The target is a rhodanese domain-containing protein from Gammaproteobacteria.

Target sequence: MLKTIPEVIAQARKSLTIMTVEEAMLLAKQENGVIIDVREPSEYAEKSAEGTINIPRGLLEMKMLQMYPNEAQPIFLHCATGARAIFSAEQLKRVGYLNVSVITSTLDDICNAWC

Starting minibinder sequence: SMNRVMRIKRLVIAFMEEKDPDEEKEQKMILKVIREAIRNIRKEMKELLAEEDDSPEKRMMLMMLRPMLKMLKMREKHQLKVMKRKARERKARQ

Computed backbone of the complex, before any changes:
């Protein structure tokens, strides 16, 4: 039987580091982390937080390995509501990144904190 | 949980190394995160102390949390002093 998205998200969250945008801003600054917006480029062009890097899910693993070939690179992922970022975090951990966090704040909250 | 405790530990380390920012918005954000971290540690310690078992895991967690709480309280005091000083400096420029 197919699982629902809420069921998949609930299970994935158990093994992920989840935080607010305020926590991520502080940690990213201190740890020299990168904040990745995994939404599509058109979404990013319409509304996005300054200081973030847009890498859509379909390109994520390949682009991240090119740009950040260090397993210890602190990575903070966000999207619009959290679901895409949660799936992305699972894939980056599978690739071998040791310090992956998900910002589950809404896009509006993320943009207000940065802008 | 251990994930929550480790996240707080990262925040404590960040606060120990942080420079004092000039902007009021950033100062308020830092105070907010410090206070939330204090609340979360107190909640974790309260739940651990309420456990009847005195497991090695409980003792280890308390050993980690107590100094973290102490450091966060000291950092909160520092943040408040910084914010008061910077507020006076901004008024003096008007």
């Amino acid at each position: 039987m197919l699982k629902t998205i809420p069921e998949v998200i609930a299970q994935a969250r158990k093994s992920l580091t989840i935080m607010t945008v305020e926590e991520a801003m502080l940690l990213a600054k201190q740890e020299n982390g990168v904040i990745i917006d995994v939404r599509e480029p058109s979404e990013y062009a319409e509304k996005s937080a300054e200081g973030t890097i847009n890498i859509p899910r379909g390109l994520l693993e390949m682009k991240m390995l090119q740009m950040y070939p260090n397993e210890a690179q602190p990575i903070f992922l966000h999207c619009a509501t959290g679901a895409r970022a949660i799936f992305s975090a699972e894939q980056l951990k599978r690739v071998g990144y040791l310090n992956v966090s998900v910002i589950t704040s809404t896009l509006d909250d993320i943009c207000n904190a940065w802008c | 949980s251990m994930n929550r405790v480790m996240r707080i530990k990262r925040l404590v380390i960040a606060f120990m190394e942080e420079k004092d920012p000039d902007e009021e918005k950033e100062q308020k954000m830092i105070l907010k995160v410090i206070r939330e971290a204090i609340r979360n540690i107190r909640k974790e310690m309260k739940e651990l102390l309420a456990e009847e078992d005195d497991s090695p895991e409980k003792r280890m967690m308390l050993m980690m949390l107590r100094p973290m709480l102490k450091m966060l309280k000291m950092r909160e005091k520092h943040q408040l002093k910084v914010m008061k000083r910077k507020a006076r400096e901004r008024k003096a420029r008007q």

All structures and binding effects described here come from computer predictions, not from measurements.

## Design 1: N3I

Problem: What happens when N3I puts a hydrophobic side chain near the start of the binder's helix 1?

Solution: The modelled interaction gets stronger. Asparagine only grazes target K14 and L16, whereas isoleucine rests against target S15. Its branched hydrocarbon probably fits this spot more snugly than a polar amide. N3I is kept.

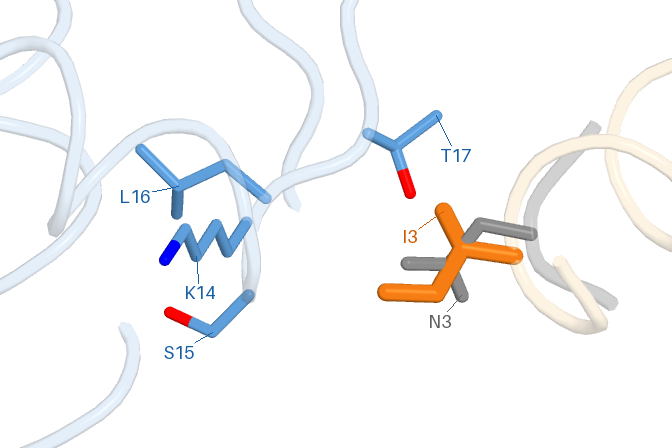
N3I beside target K14, S15, L16 and T17, with the old side chain gray, the new one orange and target residues blue. In every panel, a dashed line is a polar contact in that particular model; only those that persist from model to model count as bonds in the text.

## Design 2: L11K

Problem: Further along helix 1, L11K trades leucine for a charged residue. How does this compare with the best design so far?

Solution: The modelled interaction is far weaker. Leucine lies against target E23 and L27, while the lysine design cannot be placed reliably, so its contacts are unknown. A likely cause is the cost of pulling a charged group out of water into a packed site. L11 stays.

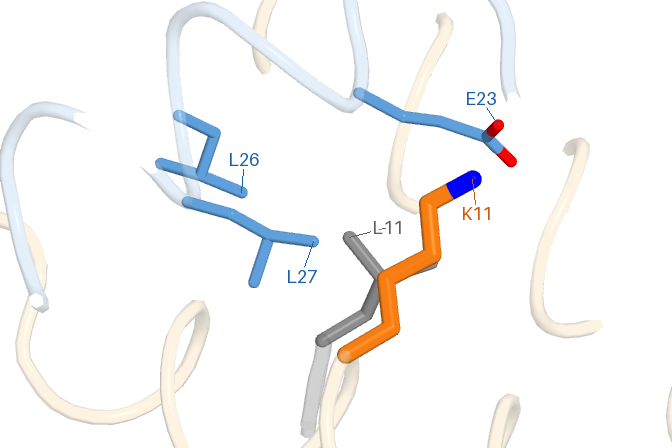
L11K overlaid on the earlier design's pose, with target E23, L26 and L27.

## Design 3: R7H

Problem: R7H replaces a long, positive side chain in helix 1 with a compact ring. What follows?

Solution: This swap strengthens the modelled interaction. Both residues touch target T17 and M19, but arginine hydrogen-bonds to the backbone of target I18, and histidine to target E23. The ring may offer similar packing with less flexibility to lose on binding. R7H is carried forward.

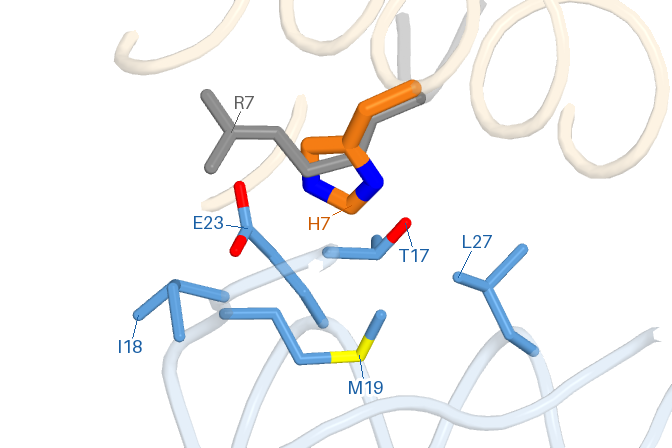
R7H among target T17, I18, M19, E23 and L27.

## Design 4: E18D

Problem: In the loop after helix 1, E18D keeps the negative charge but shortens its reach. Does that matter?

Solution: The modelled interaction is essentially unchanged. Glutamate touches target L26 and forms a salt bridge with target K29, while aspartate makes no lasting contact. Those contacts apparently add little overall, perhaps because water competes well for the charges. The swap is not adopted.

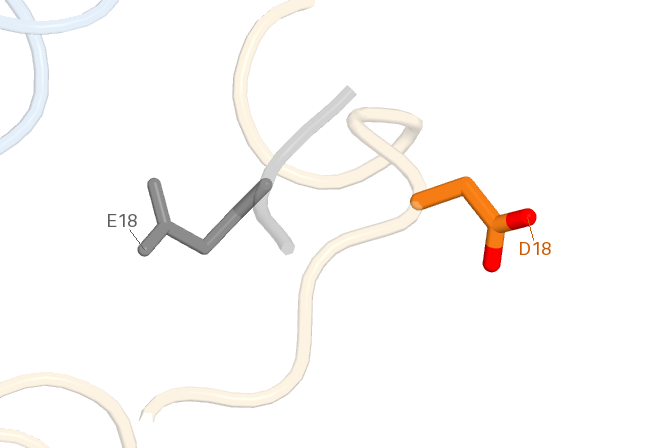
E18D with the old binder overlaid on the new pose and no target residue near enough to draw.

## Design 5: R10K

Problem: R10K exchanges one positive residue for another in helix 1. What is the effect?

Solution: The modelled interaction weakens. Arginine forms a salt bridge with target E31, hydrogen-bonds to target N99 and S101, and lies against target L27 and F76. Lysine retains only the E31 and N99 links. Charge alone seems insufficient, as arginine's flat guanidinium group can serve more partners at once. R10 remains.

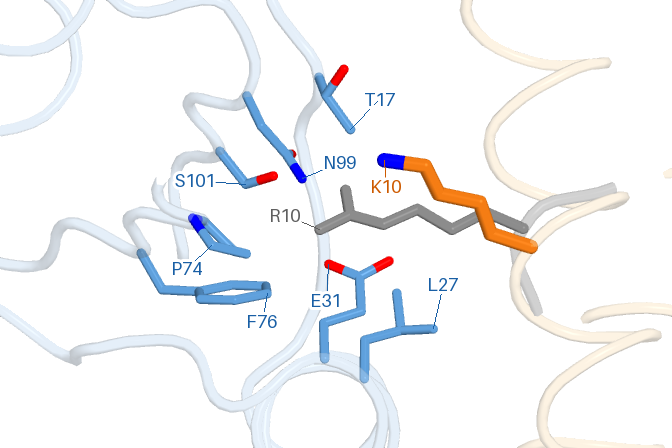
R10K with target L27, E31, F76, N99 and S101.

## Design 6: M29Y

Problem: How does the design respond when M29Y brings an aromatic ring into helix 2?

Solution: Tyrosine gives a weaker modelled interaction. Methionine reaches both E22 and M25 on the target, but tyrosine meets only E22. Binder K25 also loses its hydrogen bond to the backbone of target C115. The rigid ring may follow this surface less well than a flexible chain, and M29 is retained.

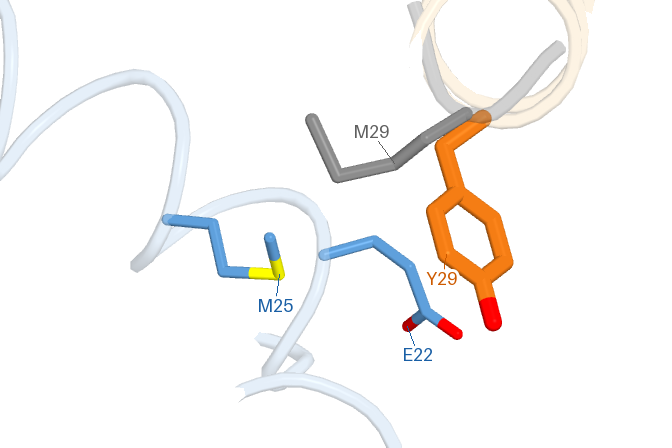
M29Y next to target E22 and M25.

## Design 7: H7R and P67I

Problem: H7R returns arginine to helix 1, while P67I removes a proline from helix 3. What do they do together?

Solution: Together they weaken the modelled interaction. Arginine still touches target T17 and M19, bonds to the target I18 backbone and replaces the hydrogen bond to target E23 with a salt bridge. Binder I3 gains contact with target T17, while binder K25 loses its bond to the target C115 backbone. Neither residue at binder position 67 steadily engages the target.

These mixed changes do not explain the result. Design 3 suggests that losing histidine contributes, but the effect of P67I alone is unknown. Both swaps are dropped.

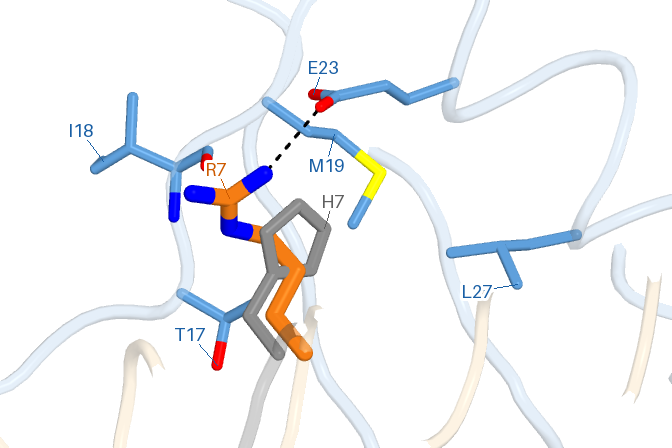
H7R with target T17, I18, M19, E23 and L27.

## Design 8: E18S and E36R

Problem: Two glutamates change at once, with E18S in the loop and E36R in helix 2. How does the pair fare?

Solution: The modelled interaction becomes stronger. Serine gives up the contacts with target L26 and K29 and only brushes target Q30. Binder E36 has no regular partner, but R36 leans on target T20 and forms a salt bridge with target E23. That new pairing is a plausible source of the gain, though neither swap is tested alone. Both join the best design so far.

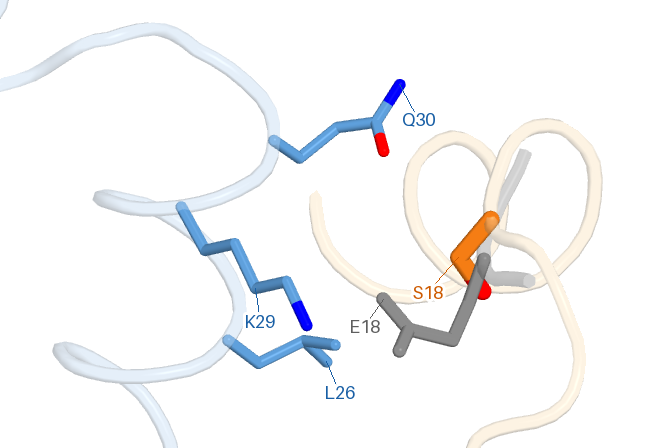
E18S near target L26, K29 and Q30.

## Design 9: R10E

Problem: What does reversing a charge in helix 1 with R10E do?

Solution: It makes the modelled interaction weaker. Glutamate still touches target L27 but loses arginine's other contacts, and it sets a negative charge close to target E31, where repulsion is likely. Binder A14 also loses touch with target Q30. Arginine is kept.

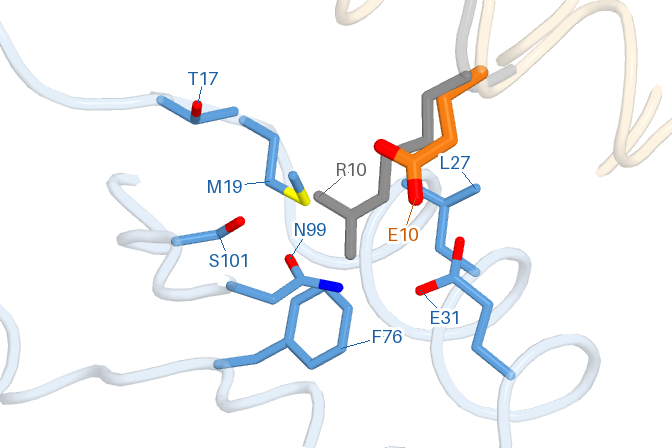
R10E among target L27, E31, F76, N99 and S101.

## Design 10: E17K

Problem: At the end of helix 1, E17K turns a negative side chain positive. What is the result?

Solution: The strength of the modelled interaction hardly moves. Glutamate hydrogen-bonds to target Q30, and lysine rests against it instead. Since glutamine is neutral, it may accept either charge beside it. The best design so far keeps E17.

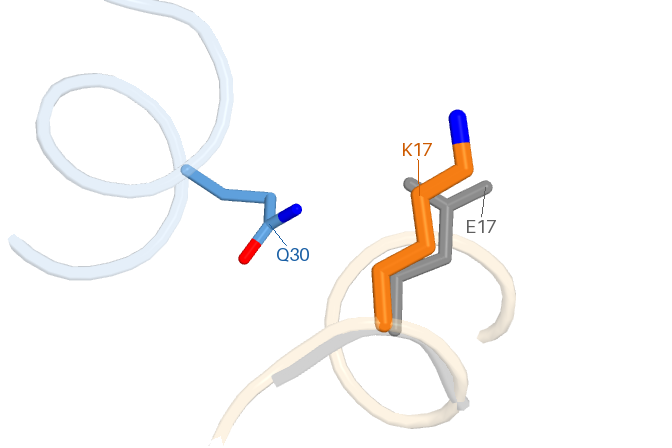
E17K beside target Q30.

## Design 11: R10I

Problem: R10I places a branched hydrophobic residue in helix 1. How does this design compare?

Solution: The modelled interaction gets much weaker, and no trustworthy bound arrangement emerges. Isoleucine cannot reproduce arginine's salt bridge to target E31 or its hydrogen bonds to target N99 and S101, which may leave those polar groups without partners. The swap is discarded.

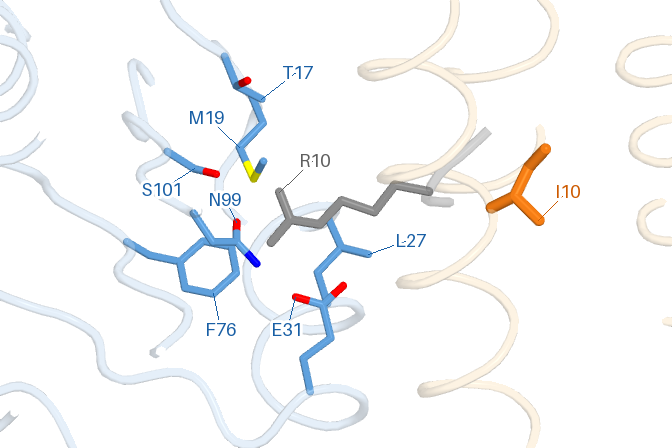
R10I superimposed on the earlier design's pose, with target L27, E31, F76, N99 and S101.

## Design 12: R10L

Problem: Leucine generally suits a helix better than isoleucine does. What happens with R10L?

Solution: Here too the modelled interaction is far weaker. The binder's placement is too uncertain to show what replaces arginine's contacts. Since both isomers fare alike, the loss of polar chemistry is a likelier cause than branching near the backbone. R10 stays in place.

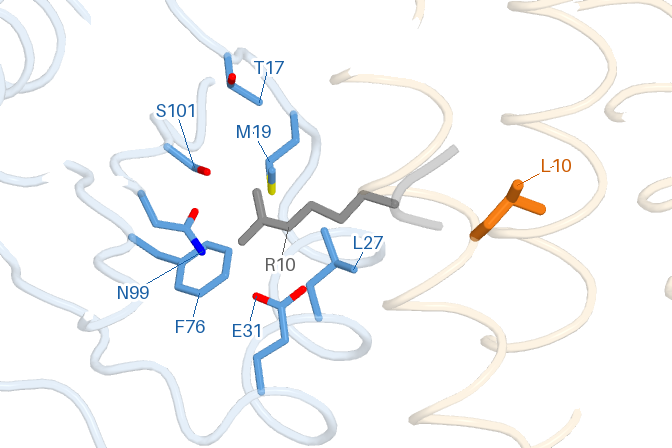
R10L laid over the earlier design's pose, with target L27, E31, F76, N99 and S101.

## Design 13: R10T

Problem: With R10T, the same position becomes small, polar and neutral. What should we expect?

Solution: The modelled interaction is weaker than in the best design so far. Of arginine's partners, threonine retains only target L27, and it is probably too short to reach the polar ones. Elsewhere, binder A14 parts from target Q30, and binder R36 loses its salt bridge to target E23. R10T is set aside.

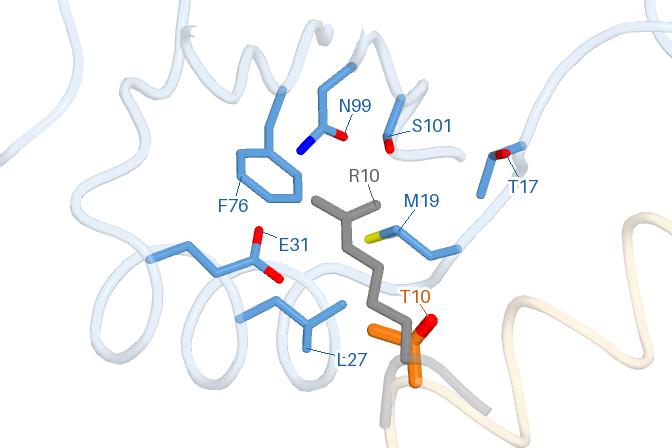
R10T with target L27, E31, F76, N99 and S101.

## Design 14: F15L

Problem: F15L replaces an aromatic ring in helix 1 with a smaller hydrophobic group. Does anything change?

Solution: A stronger modelled interaction results. Both side chains sit against target L26, so the contacts do not reveal why. Leucine may fit the space more easily or favor the helix. F15L is carried forward.

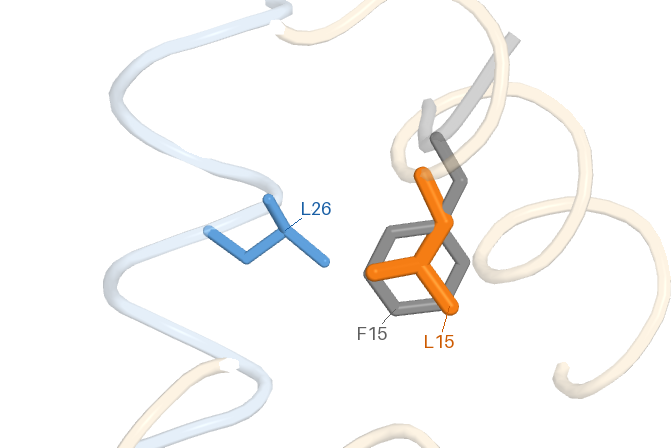
F15L beside target L26.

## Design 15: M29R

Problem: In helix 2, M29R keeps a long, flexible chain and adds a positive charge. How does it fare?

Solution: The modelled interaction holds about level. Arginine preserves methionine's packing with target E22 and M25 and adds a hydrogen bond to the backbone of target A113, without evident benefit. Taken with M29Y, this suggests that reaching both E22 and M25 is what counts. M29 stays.

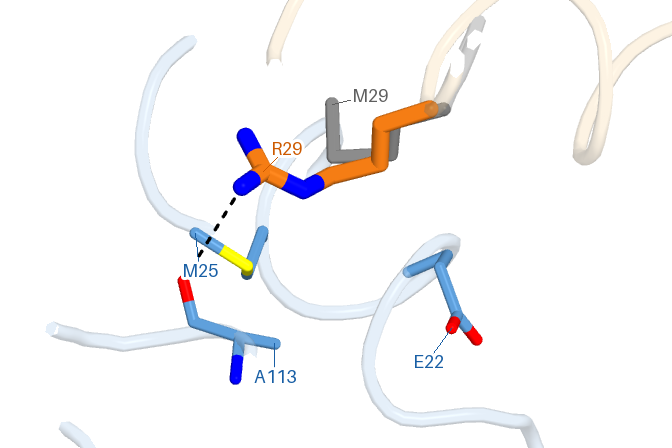
M29R with target E22, M25 and A113.

## Design 16: V33I

Problem: What comes of enlarging a helix 2 side chain by one carbon with V33I?

Solution: There is no clear change in the modelled interaction. Valine already meets target E22 and E23, and isoleucine also reaches target L26. The site seems to have room for the extra carbon without rewarding it. V33 is retained.

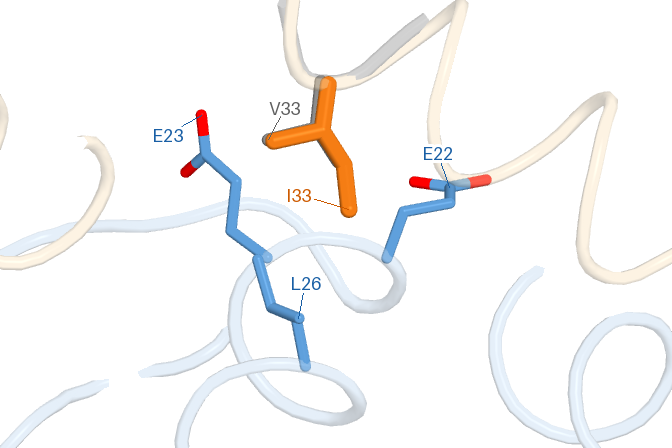
V33I near target E22, E23 and L26.

## Design 17: A14V

Problem: A14V adds bulk at a small position in helix 1. What is the effect?

Solution: The modelled interaction stays about as strong. Valine keeps alanine's contacts with target L26 and Q30 and adds target L27, but binder E17 loses its hydrogen bond to target Q30. The gain and loss may cancel, and A14 remains.

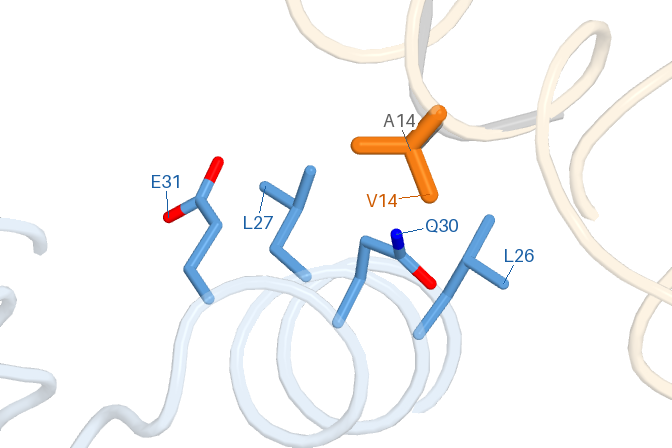
A14V among target L26, L27, Q30 and E31.

## The best design and what the predictions favor

The best design overall carries N3I, R7H, F15L, E18S and E36R. Its modelled interaction is far stronger than that of the starting design, and its interface is predicted with confidence.

Final sequence: SMIRVMHIKRLVIALMESKDPDEEKEQKMILKVIRRAIRNIRKEMKELLAEEDDSPEKRMMLMMLRPMLKMLKMREKHQLKVMKRKARERKARQ

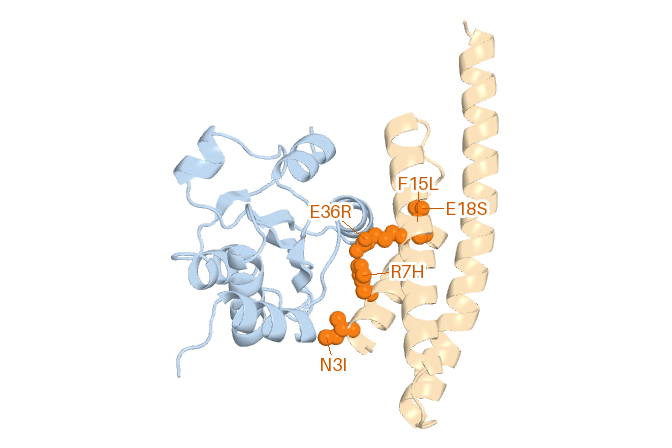
The whole final complex, with the target pale blue, the binder pale orange and side chains that differ from the start as orange spheres.

On binder helix 1, the predictions most clearly favor arginine at position 10, where it links target E31, N99 and S101, and leucine at 11, against target E23 and L27. They also prefer isoleucine to asparagine at 3, histidine to arginine at 7, and leucine to phenylalanine at 15.

On helix 2, they favor a long, flexible side chain at 29 that spans target E22 and M25. Arginine at 36, facing target E23, is favored in combination with serine at loop position 18. Binder K25, E26 and K32 make polar links to target N112, K29 and E22 respectively, though their importance is untested. Extra bulk at binder positions 14 and 33, or a charge reversal at 17, brings no predicted gain.

The predictions argue against lysine at binder position 11, tyrosine at 29 and every tested replacement for R10, above all the hydrophobic isoleucine and leucine.